Interviewer: The target is an HTH cro/C1-type domain-containing protein from Bacillota: MKTITQELLDGLKNADDIKAFLDLHEQDFLSQSLIDYLNELMNEKNITVAQVAKNSGIGEYVYKIFNGERNAKRDTLVAISFGMHLTFEETQLLLRIAKFAILDSRDRRDGIIIYALTHGLSIFECDDLLNNDNLITLV

The starting antibody Fv, numbered sequentially along each chain, is: VH: EVQLVESGGGLVQPGGSLRLSCAASGYIKSYFHINWVRQAPGKGLEWMGWIYIGTGRTIYADSVKGRFTFSLDTSKSTAYLQMNSLRAEDTAVYYCARSNRIKGMDYWGQGTLVTVSS VL: DIQMTQSPSSLSASVGDRVTITCKASQNIDMGLAWYQQKPGKAPKALIYSASYLHSGVPYRFSGSGSGTDFTLTISSLQPEDFATYYCQQEFDNLLTFGQGTKVEIK

Co-folded model of the target and the binder:
């Protein structure tokens, strides 16, 4: 059984006309912006930007990212993930939408971040684990 | 251009019911909310609650819980406020306003007057 | 509920004056505060979100500041079109609340 991604890939490899293929599959392509996804997550988690700022450890910088004034770095989006109490899966989609490498369990630093997210640790507790392992902290 | 237009206001007796409409046009995404805000004559603004466009989930202020219901008809791009068991203190101008969780209530309708009087 | 208290309830000022309106929250709301302007017979207009960010089209003579519990709206040089009632509103929790309003009148 093929995923939509595999069907798109197979279709792209075999397509004779790229415009026709794009039109046929328009709704299969990812179109969600980072801001759209952040709004959806805040609604799902029933949390406000002010609460995210309080919980993420990056303070006023959250407001600048959410209003579009600043581009987020990867570690900043991970901090926001902690501030929003995101699941691992939600964090991975957030990073993918933002065009960053998703968390990789085979990477030691990312492994500690995954552990902290899935065990409900705060960003500060995660940073303690990273620091104890001589790794660069998130905040 | 984002526009919101309220309608359905008027005179109603205590204990009666009334349904207000908020017709929306322009840039409206599923992550927006439609808020209802009222203002009694000579008084300040009172937030009544919102309806989330994406799922129809509602939050009500305590003052209107149980008597007022928000709903959506997405095919008509319209939000509704059903008001039941109306009281004299419900006399107000009723506004609808679009918001998201980042920038708050950035577009408002013109308001519609509801008068509850015997 | 988070209560929002504005000061003063009203003020009189002349064109060109610097006007300051304050808003106090009953608990820490971080920067989750908005400001609205309302002229008689008209719908409110959004001025400020997240304590200090101007909405599009709002003149730069308006500015917001503060965090936590104490917030300020400043009009640096009052214009004839600025005579109105101003409301703060907290956006920290899911049950939004307005301040009682501050009426700015011509002296």
């Amino acid at each position: 059984m093929k995923t939509i991604t595999q069907e798109l890939l197979d279709g792209l490899k075999n397509a004779d006309d790229i415009k026709a293929f794009l039109d046929l599959h328009e709704q299969d392509f990812l179109s969600q912006s980072l801001i759209d996804y952040l709004n959806e997550l805040m609604n799902e988690k029933n949390i406000t930007v002010a609460q995210v700022a309080k919980n993420s450890g990056i303070g006023e910088y959250v407001y600048k990212i959410f209003n579009g004034e600043r581009n987020a770095k990867r570690d900043t989006l991970v901090a926001i993930s902690f501030g929003m109490h995101l699941t691992f899966e939600e964090t991975q989609l957030l990073l993918r939408i933002a065009k960053f490498a998703i968390l990789d369990s085979r990477d030691r630093r990312d492994g500690i971040i995954i552990y902290a997210l899935t065990h409900g640790l705060s960003i500060f507790e995660c940073d303690d684990l990273l620091n104890n392992d001589n790794l660069i902290t998130l905040v | 251009e984002v526009q919101l237009v309220e309608s359905g206001g008027g005179l109603v007796q205590p204990g009666g019911s009334l349904r207000l409409s908020c017709a929306a046009s322009g840039y409206i995404k599923s992550y927006f909310h439609i808020n209802w805000v009222r203002q009694a004559p000579g008084k300040g603004l009172e937030w009544m609650g919102w309806i989330y466009i994406g799922t129809g989930r509602t939050i009500y202020a305590d003052s209107v819980k149980g008597r007022f219901t928000f709903s959506l008809d997405t095919s008509k791009s319209t939000a509704y406020l059903q008001m039941n068991s109306l009281r004299a203190e419900d006399t107000a101008v009723y506004y609808c306003a679009r918001s998201n969780r980042i920038k708050g209530m950035d577009y408002w309708g013109q308001g519609t007057l509801v008068t509850v009087s015997s | 509920d988070i209560q929002m208290t504005q000061s003063p309830s009203s003020l009189s000022a002349s064109v060109g004056d610097r006007v300051t309106i304050t808003c106090k929250a009953s608990q820490n709301i971080d920067m989750g505060l908005a400001w609205y302007q309302q002229k008689p017979g008209k719908a409110p207009k959004a001025l400020i979100y997240s304590a200090s960010y101007l909405h599009s089209g709002v003149p730069y003579r308006f500015s917001g500041s503060g965090s936590g519990t104490d917030f300020t709206l400043t009009i640096s040089s009052l214009q004839p079109e600025d005579f109105a009632t101003y409301y703060c509103q907290q956006e920290f929790d899911n049950l939004l609340t307005f301040g009682q309003g501050t009426k700015v009148e011509i002296k």

Designer: Every structure and binding effect here is computed, not measured.

Interviewer: Suppose light glycine 32 to serine, tyrosine 53 to lysine and aspartate 93 to tyrosine are present. Is this a poorer binder?

Designer: Yes, predicted to be far poorer, with no reliable pose. Light Tyr53 originally rests against target Tyr63 and Asn67, while the other two only graze the target. Losing that ring may matter, but no substitution is isolated.

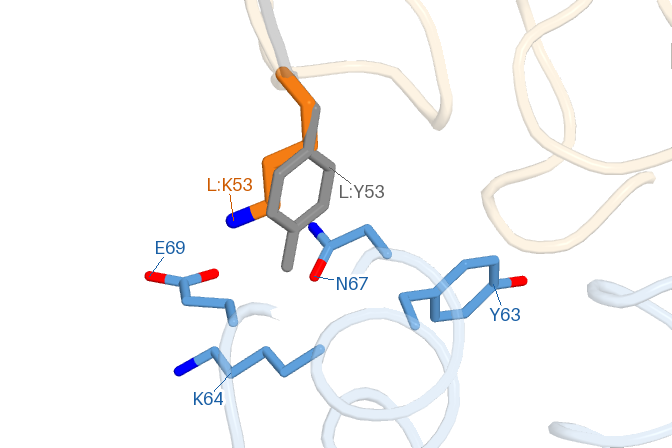
Light tyrosine 53 to lysine, overlaid on the earlier pose near target Tyr63 and Asn67, with the old side chain gray, the new orange and target residues blue. Throughout, dashed lines are the polar contacts of just the one model drawn; only those that persist from model to model count as bonds in the text.

Interviewer: Is the light methionine 31 to arginine variant stronger than the baseline?

Designer: No, computed as equivalent. Arginine keeps methionine's packing on target Glu60 and Tyr63 and its backbone hydrogen bond to Tyr63. It adds a salt bridge to Glu60 without evident benefit, so methionine stays.

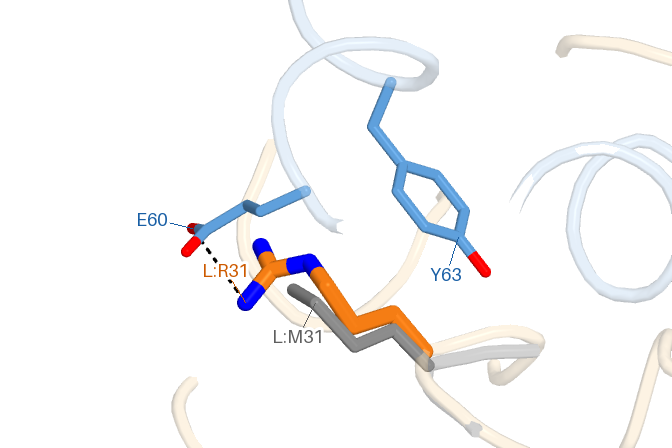
Light methionine 31 to arginine, with target Glu60 and Tyr63.

Interviewer: What's the verdict on heavy isoleucine 102 to leucine?

Designer: Unfavorable: much weaker predicted binding, and no dependable pose. Isoleucine sits against target Met42, Phe66 and Asn67. Leucine is similarly hydrophobic but branches farther from the backbone, so shape probably matters here.

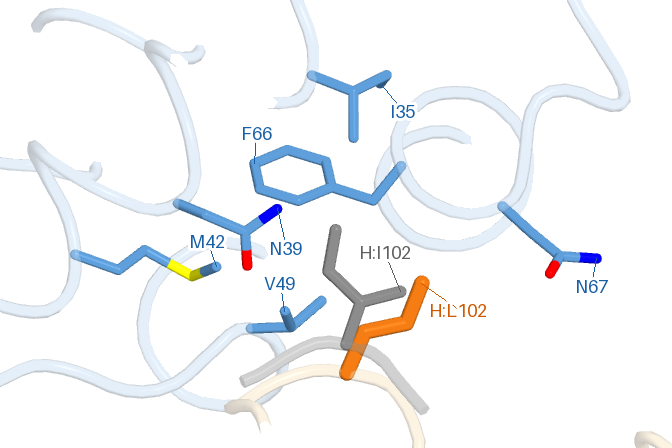
Heavy isoleucine 102 to leucine, with target Met42, Phe66 and Asn67.

Interviewer: With light serine 52 to lysine, does binding suffer?

Designer: No, it is predicted to improve. Serine makes no lasting contact, whereas the longer, positive lysine forms a salt bridge with target Glu60. Light Tyr53 also trades packing on target Asn67 for a hydrogen bond to Glu60. This becomes the baseline.

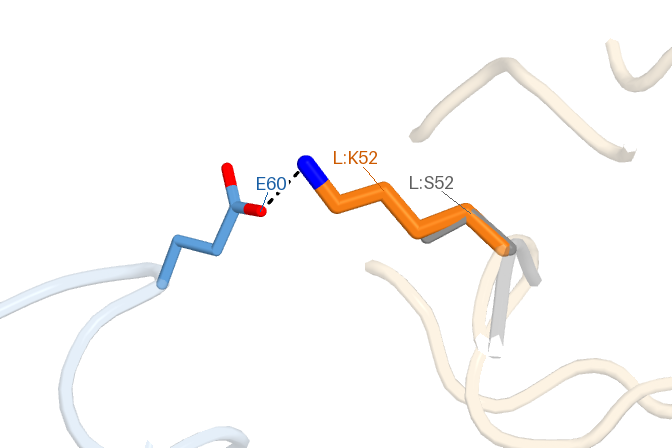
Light serine 52 to lysine, with target Glu60.

Interviewer: Does heavy isoleucine 102 to valine, with light lysine 52 back to serine, bind more strongly?

Designer: No, more weakly in the model. The smaller valine keeps target Val49, Phe66 and Asn67 but loses Asn39 and Met42. Serine surrenders the Glu60 salt bridge, undoing the previous gain, so valine need not be responsible.

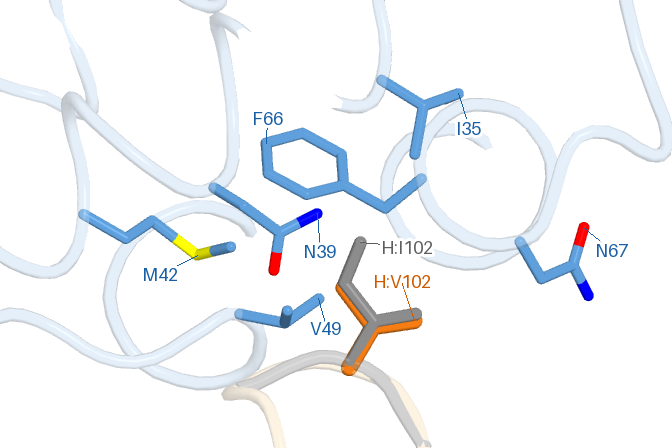
Heavy isoleucine 102 to valine, with target Met42, Val49 and Phe66.

Interviewer: What's the verdict on heavy arginine 101 to proline plus isoleucine 102 to valine?

Designer: Indifferent: no real predicted change, so the baseline stands. Arginine's hydrogen bonds to target Asn43, Asn46 and the Ile47 backbone disappear, and proline lies against Asn39 and Met42. Valine holds only Phe66 and Asn67. Proline's packing may offset these losses.

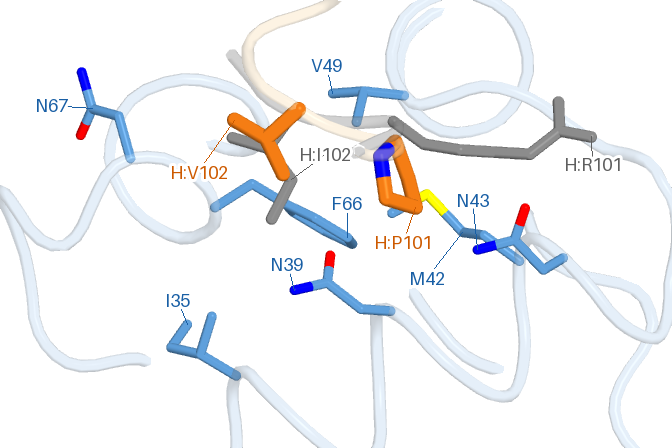
Heavy arginine 101 to proline and isoleucine 102 to valine, with target Asn39, Met42 and Phe66.

Interviewer: Suppose heavy histidine 33 to asparagine accompanies heavy arginine 101 to proline. Is the binder poorer?

Designer: No, it is expected to be better, and both carry forward. Asparagine preserves histidine's hydrogen bond to target Asn43, and heavy Tyr52 gains packing on target Glu44. Proline again meets Asn39 and Met42, and may stiffen the loop, now with heavy Ile102 intact. Neither substitution earns the credit alone.

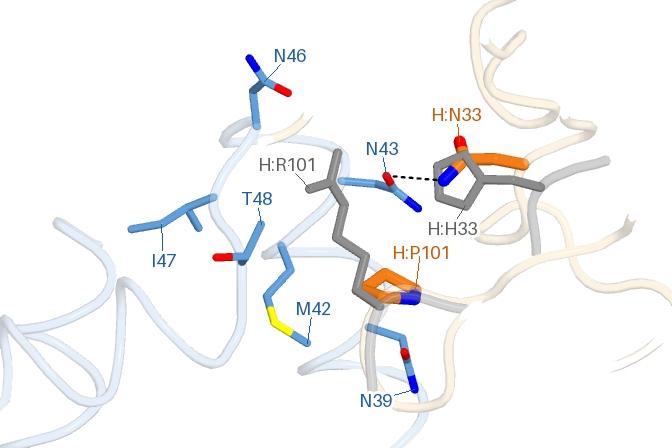
Heavy arginine 101 to proline and histidine 33 to asparagine, with target Asn39, Met42 and Asn43.

Interviewer: Is a variant with heavy tyrosine 31 to arginine, heavy tyrosine 52 to asparagine and light asparagine 94 to threonine stronger?

Designer: No, predicted far weaker. Arginine forms a salt bridge with target Asp36 but loses tyrosine's packing on Glu40 and backbone bond to Asn43. Heavy Asn52 merely brushes target Asn43, abandoning Glu44, and threonine loses the hydrogen bond to target Asn46. One charge pair apparently cannot repay so much lost contact.

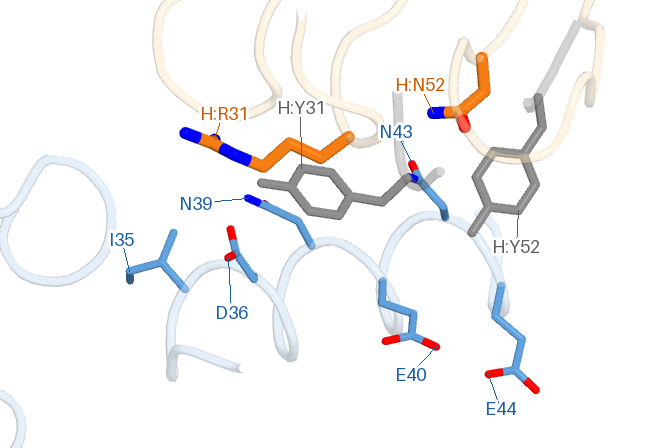
Heavy tyrosine 31 to arginine and tyrosine 52 to asparagine, with target Asp36, Asn43 and Glu44.

Interviewer: What's the verdict on heavy asparagine 33 to serine with light aspartate 30 to serine?

Designer: Unfavorable: much weaker computed binding. Heavy Ser33 loses the hydrogen bond to target Asn43. Light Asp30 packs on target Lys54 and Tyr63 and hydrogen-bonds to the latter, while its replacement just skims Ala50. Both serines may be too short.

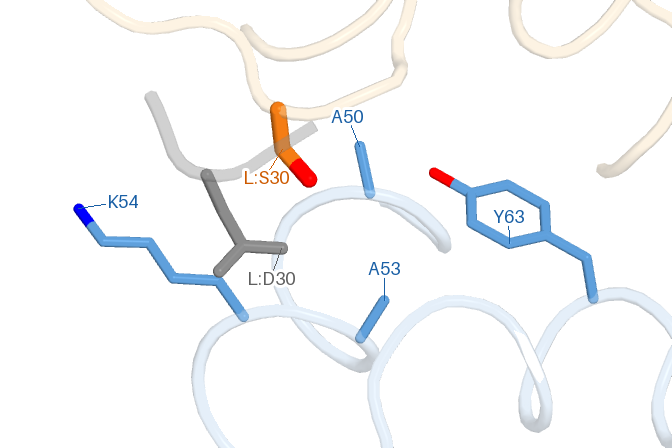
Light aspartate 30 to serine, with target Ala50, Lys54 and Tyr63.

Interviewer: Suppose instead heavy asparagine 33 to arginine and light aspartate 30 to threonine. Poorer?

Designer: Yes, modelled as poorer. Arginine retains the bond to target Asn43, but threonine hardly reaches Ala50 and Tyr63. Light Met31 loses its backbone bond to target Tyr63, and heavy Tyr52 its packing on Glu44. Keeping the Asn43 bond may soften the loss.

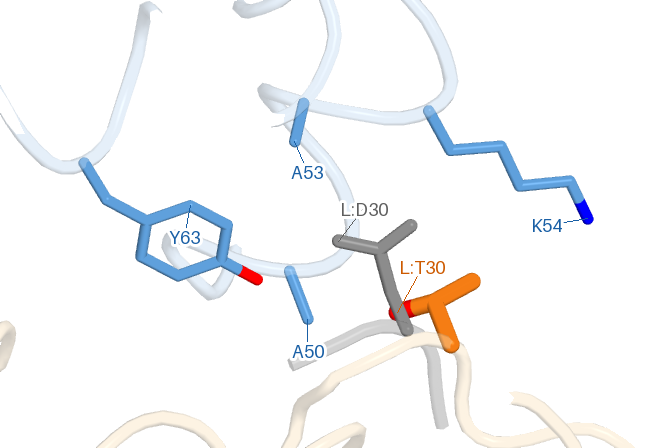
Light aspartate 30 to threonine, with target Ala50 and Tyr63.

Interviewer: Is heavy asparagine 33 to aspartate with light aspartate 30 to asparagine stronger than the baseline?

Designer: No, predicted far weaker, though without a trustworthy pose. Shapes barely change, but charges do, and aspartate cannot normally donate a side-chain hydrogen bond to target Asn43. That is a possible cause, with no new contacts to confirm it.

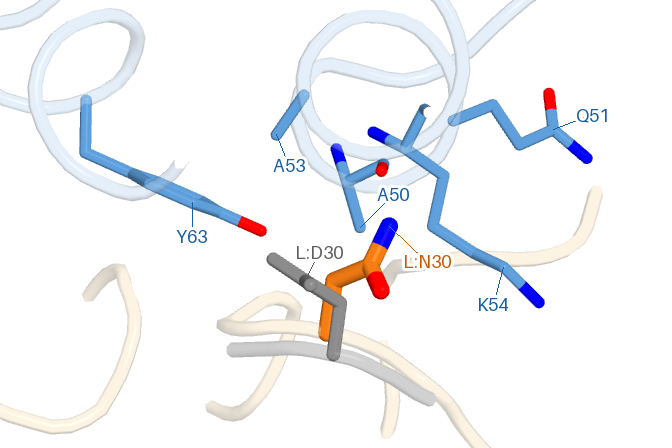
Light aspartate 30 to asparagine, overlaid on the earlier pose near target Lys54 and Tyr63.

Interviewer: What's the verdict on heavy asparagine 100 to aspartate, light aspartate 30 to tyrosine and light glutamate 91 to serine?

Designer: Favorable: stronger predicted binding, making this the baseline. Tyrosine gives up aspartate's bond to target Tyr63 but spreads across Ala50, Ala53 and Lys54, plausibly a good surface for a ring. Heavy Asp100 settles against target Asn39, previously just grazed, while light 91 remains marginal. Backbone hydrogen bonds appear from heavy Ile102 to target Asn39 and light Gly32 to target Tyr63, although light Lys52 loses its salt bridge. The gain belongs to the combination.

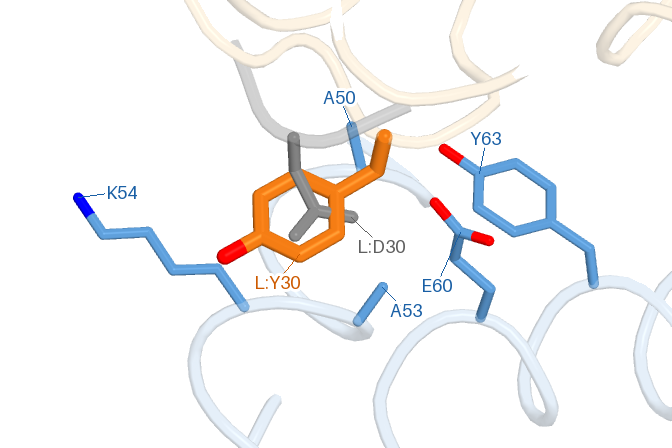
Light aspartate 30 to tyrosine, with target Ala50, Ala53 and Lys54.

Interviewer: Would heavy serine 30 to isoleucine with light serine 91 to threonine make a poorer binder?

Designer: Yes, by prediction. Isoleucine goes from serine's lack of contact to brushing target Glu40, and threonine still only skirts Thr48. Light Lys52 regains its salt bridge, but heavy Asp100 packing and the heavy Ile102 backbone bond on target Asn39 vanish, as does light Met31's bond to target Tyr63. The added branching may disturb the loops.

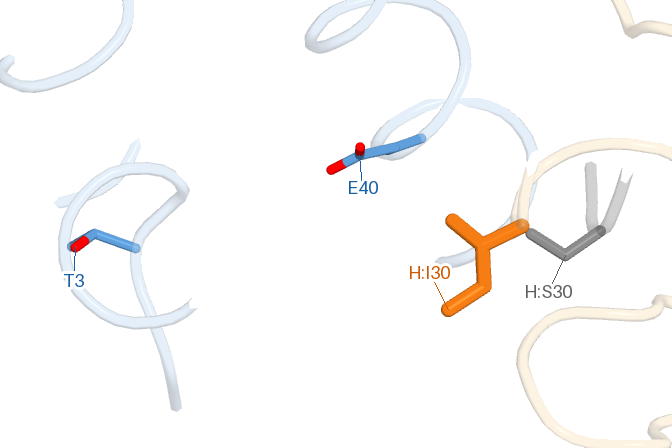
Heavy serine 30 to isoleucine, with target Glu40.

Interviewer: Is the heavy tyrosine 31 to histidine variant stronger?

Designer: No, computed as about equal, so tyrosine stays. Histidine keeps the packing on target Asp36, Asn39 and Glu40 and the backbone bond to Asn43. Its predecessor's hydrogen bond to Asp36 goes, along with heavy Lys29's salt bridge, but heavy Tyr27 now bonds to Asp36 and heavy Asp100 to Asn39. Either ring seems adequate.

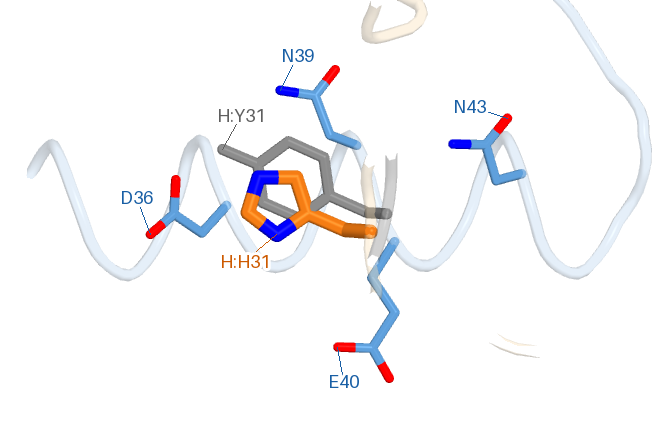
Heavy tyrosine 31 to histidine, with target Asp36, Asn39, Glu40 and Asn43.

Interviewer: Which design is best overall?

Designer: The one with heavy Asn33, Asp100 and Pro101, and light Tyr30, Lys52 and Ser91. It is predicted to bind far better than the start, with a confidently modelled interface: VH: EVQLVESGGGLVQPGGSLRLSCAASGYIKSYFNINWVRQAPGKGLEWMGWIYIGTGRTIYADSVKGRFTFSLDTSKSTAYLQMNSLRAEDTAVYYCARSDPIKGMDYWGQGTLVTVSS VL: DIQMTQSPSSLSASVGDRVTITCKASQNIYMGLAWYQQKPGKAPKALIYSAKYLHSGVPYRFSGSGSGTDFTLTISSLQPEDFATYYCQQSFDNLLTFGQGTKVEIK

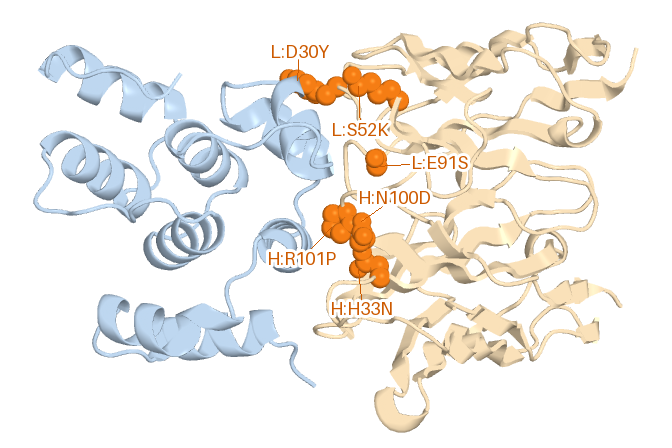
The final complex, with the target pale blue, the binder pale orange and side chains that differ from the start as orange spheres.

Interviewer: What does this target want from a binder?

Designer: The predictions favor close coverage of the target helix from Asp36 to Glu44: rings at heavy 31 and 52, a hydrogen-bonding partner for target Asn43 at heavy 33, and heavy Asp100, Pro101 and Ile102 against target Asn39, with isoleucine reaching Met42 and Phe66.

On the light chain, they favor tyrosine at 30 over target Ala50 to Lys54, backbone bonds from 31 and 32 to target Tyr63, tyrosine at 53 beside target Asn67, and asparagine at 94 for target Asn46. Light Lys52 helps when introduced, though its salt bridge does not persist.

They disfavor leucine at heavy 102, and combinations that shrink light 30, put serine or aspartate at heavy 33, or strip away the tyrosines. An added salt bridge is no guarantee of better predicted binding.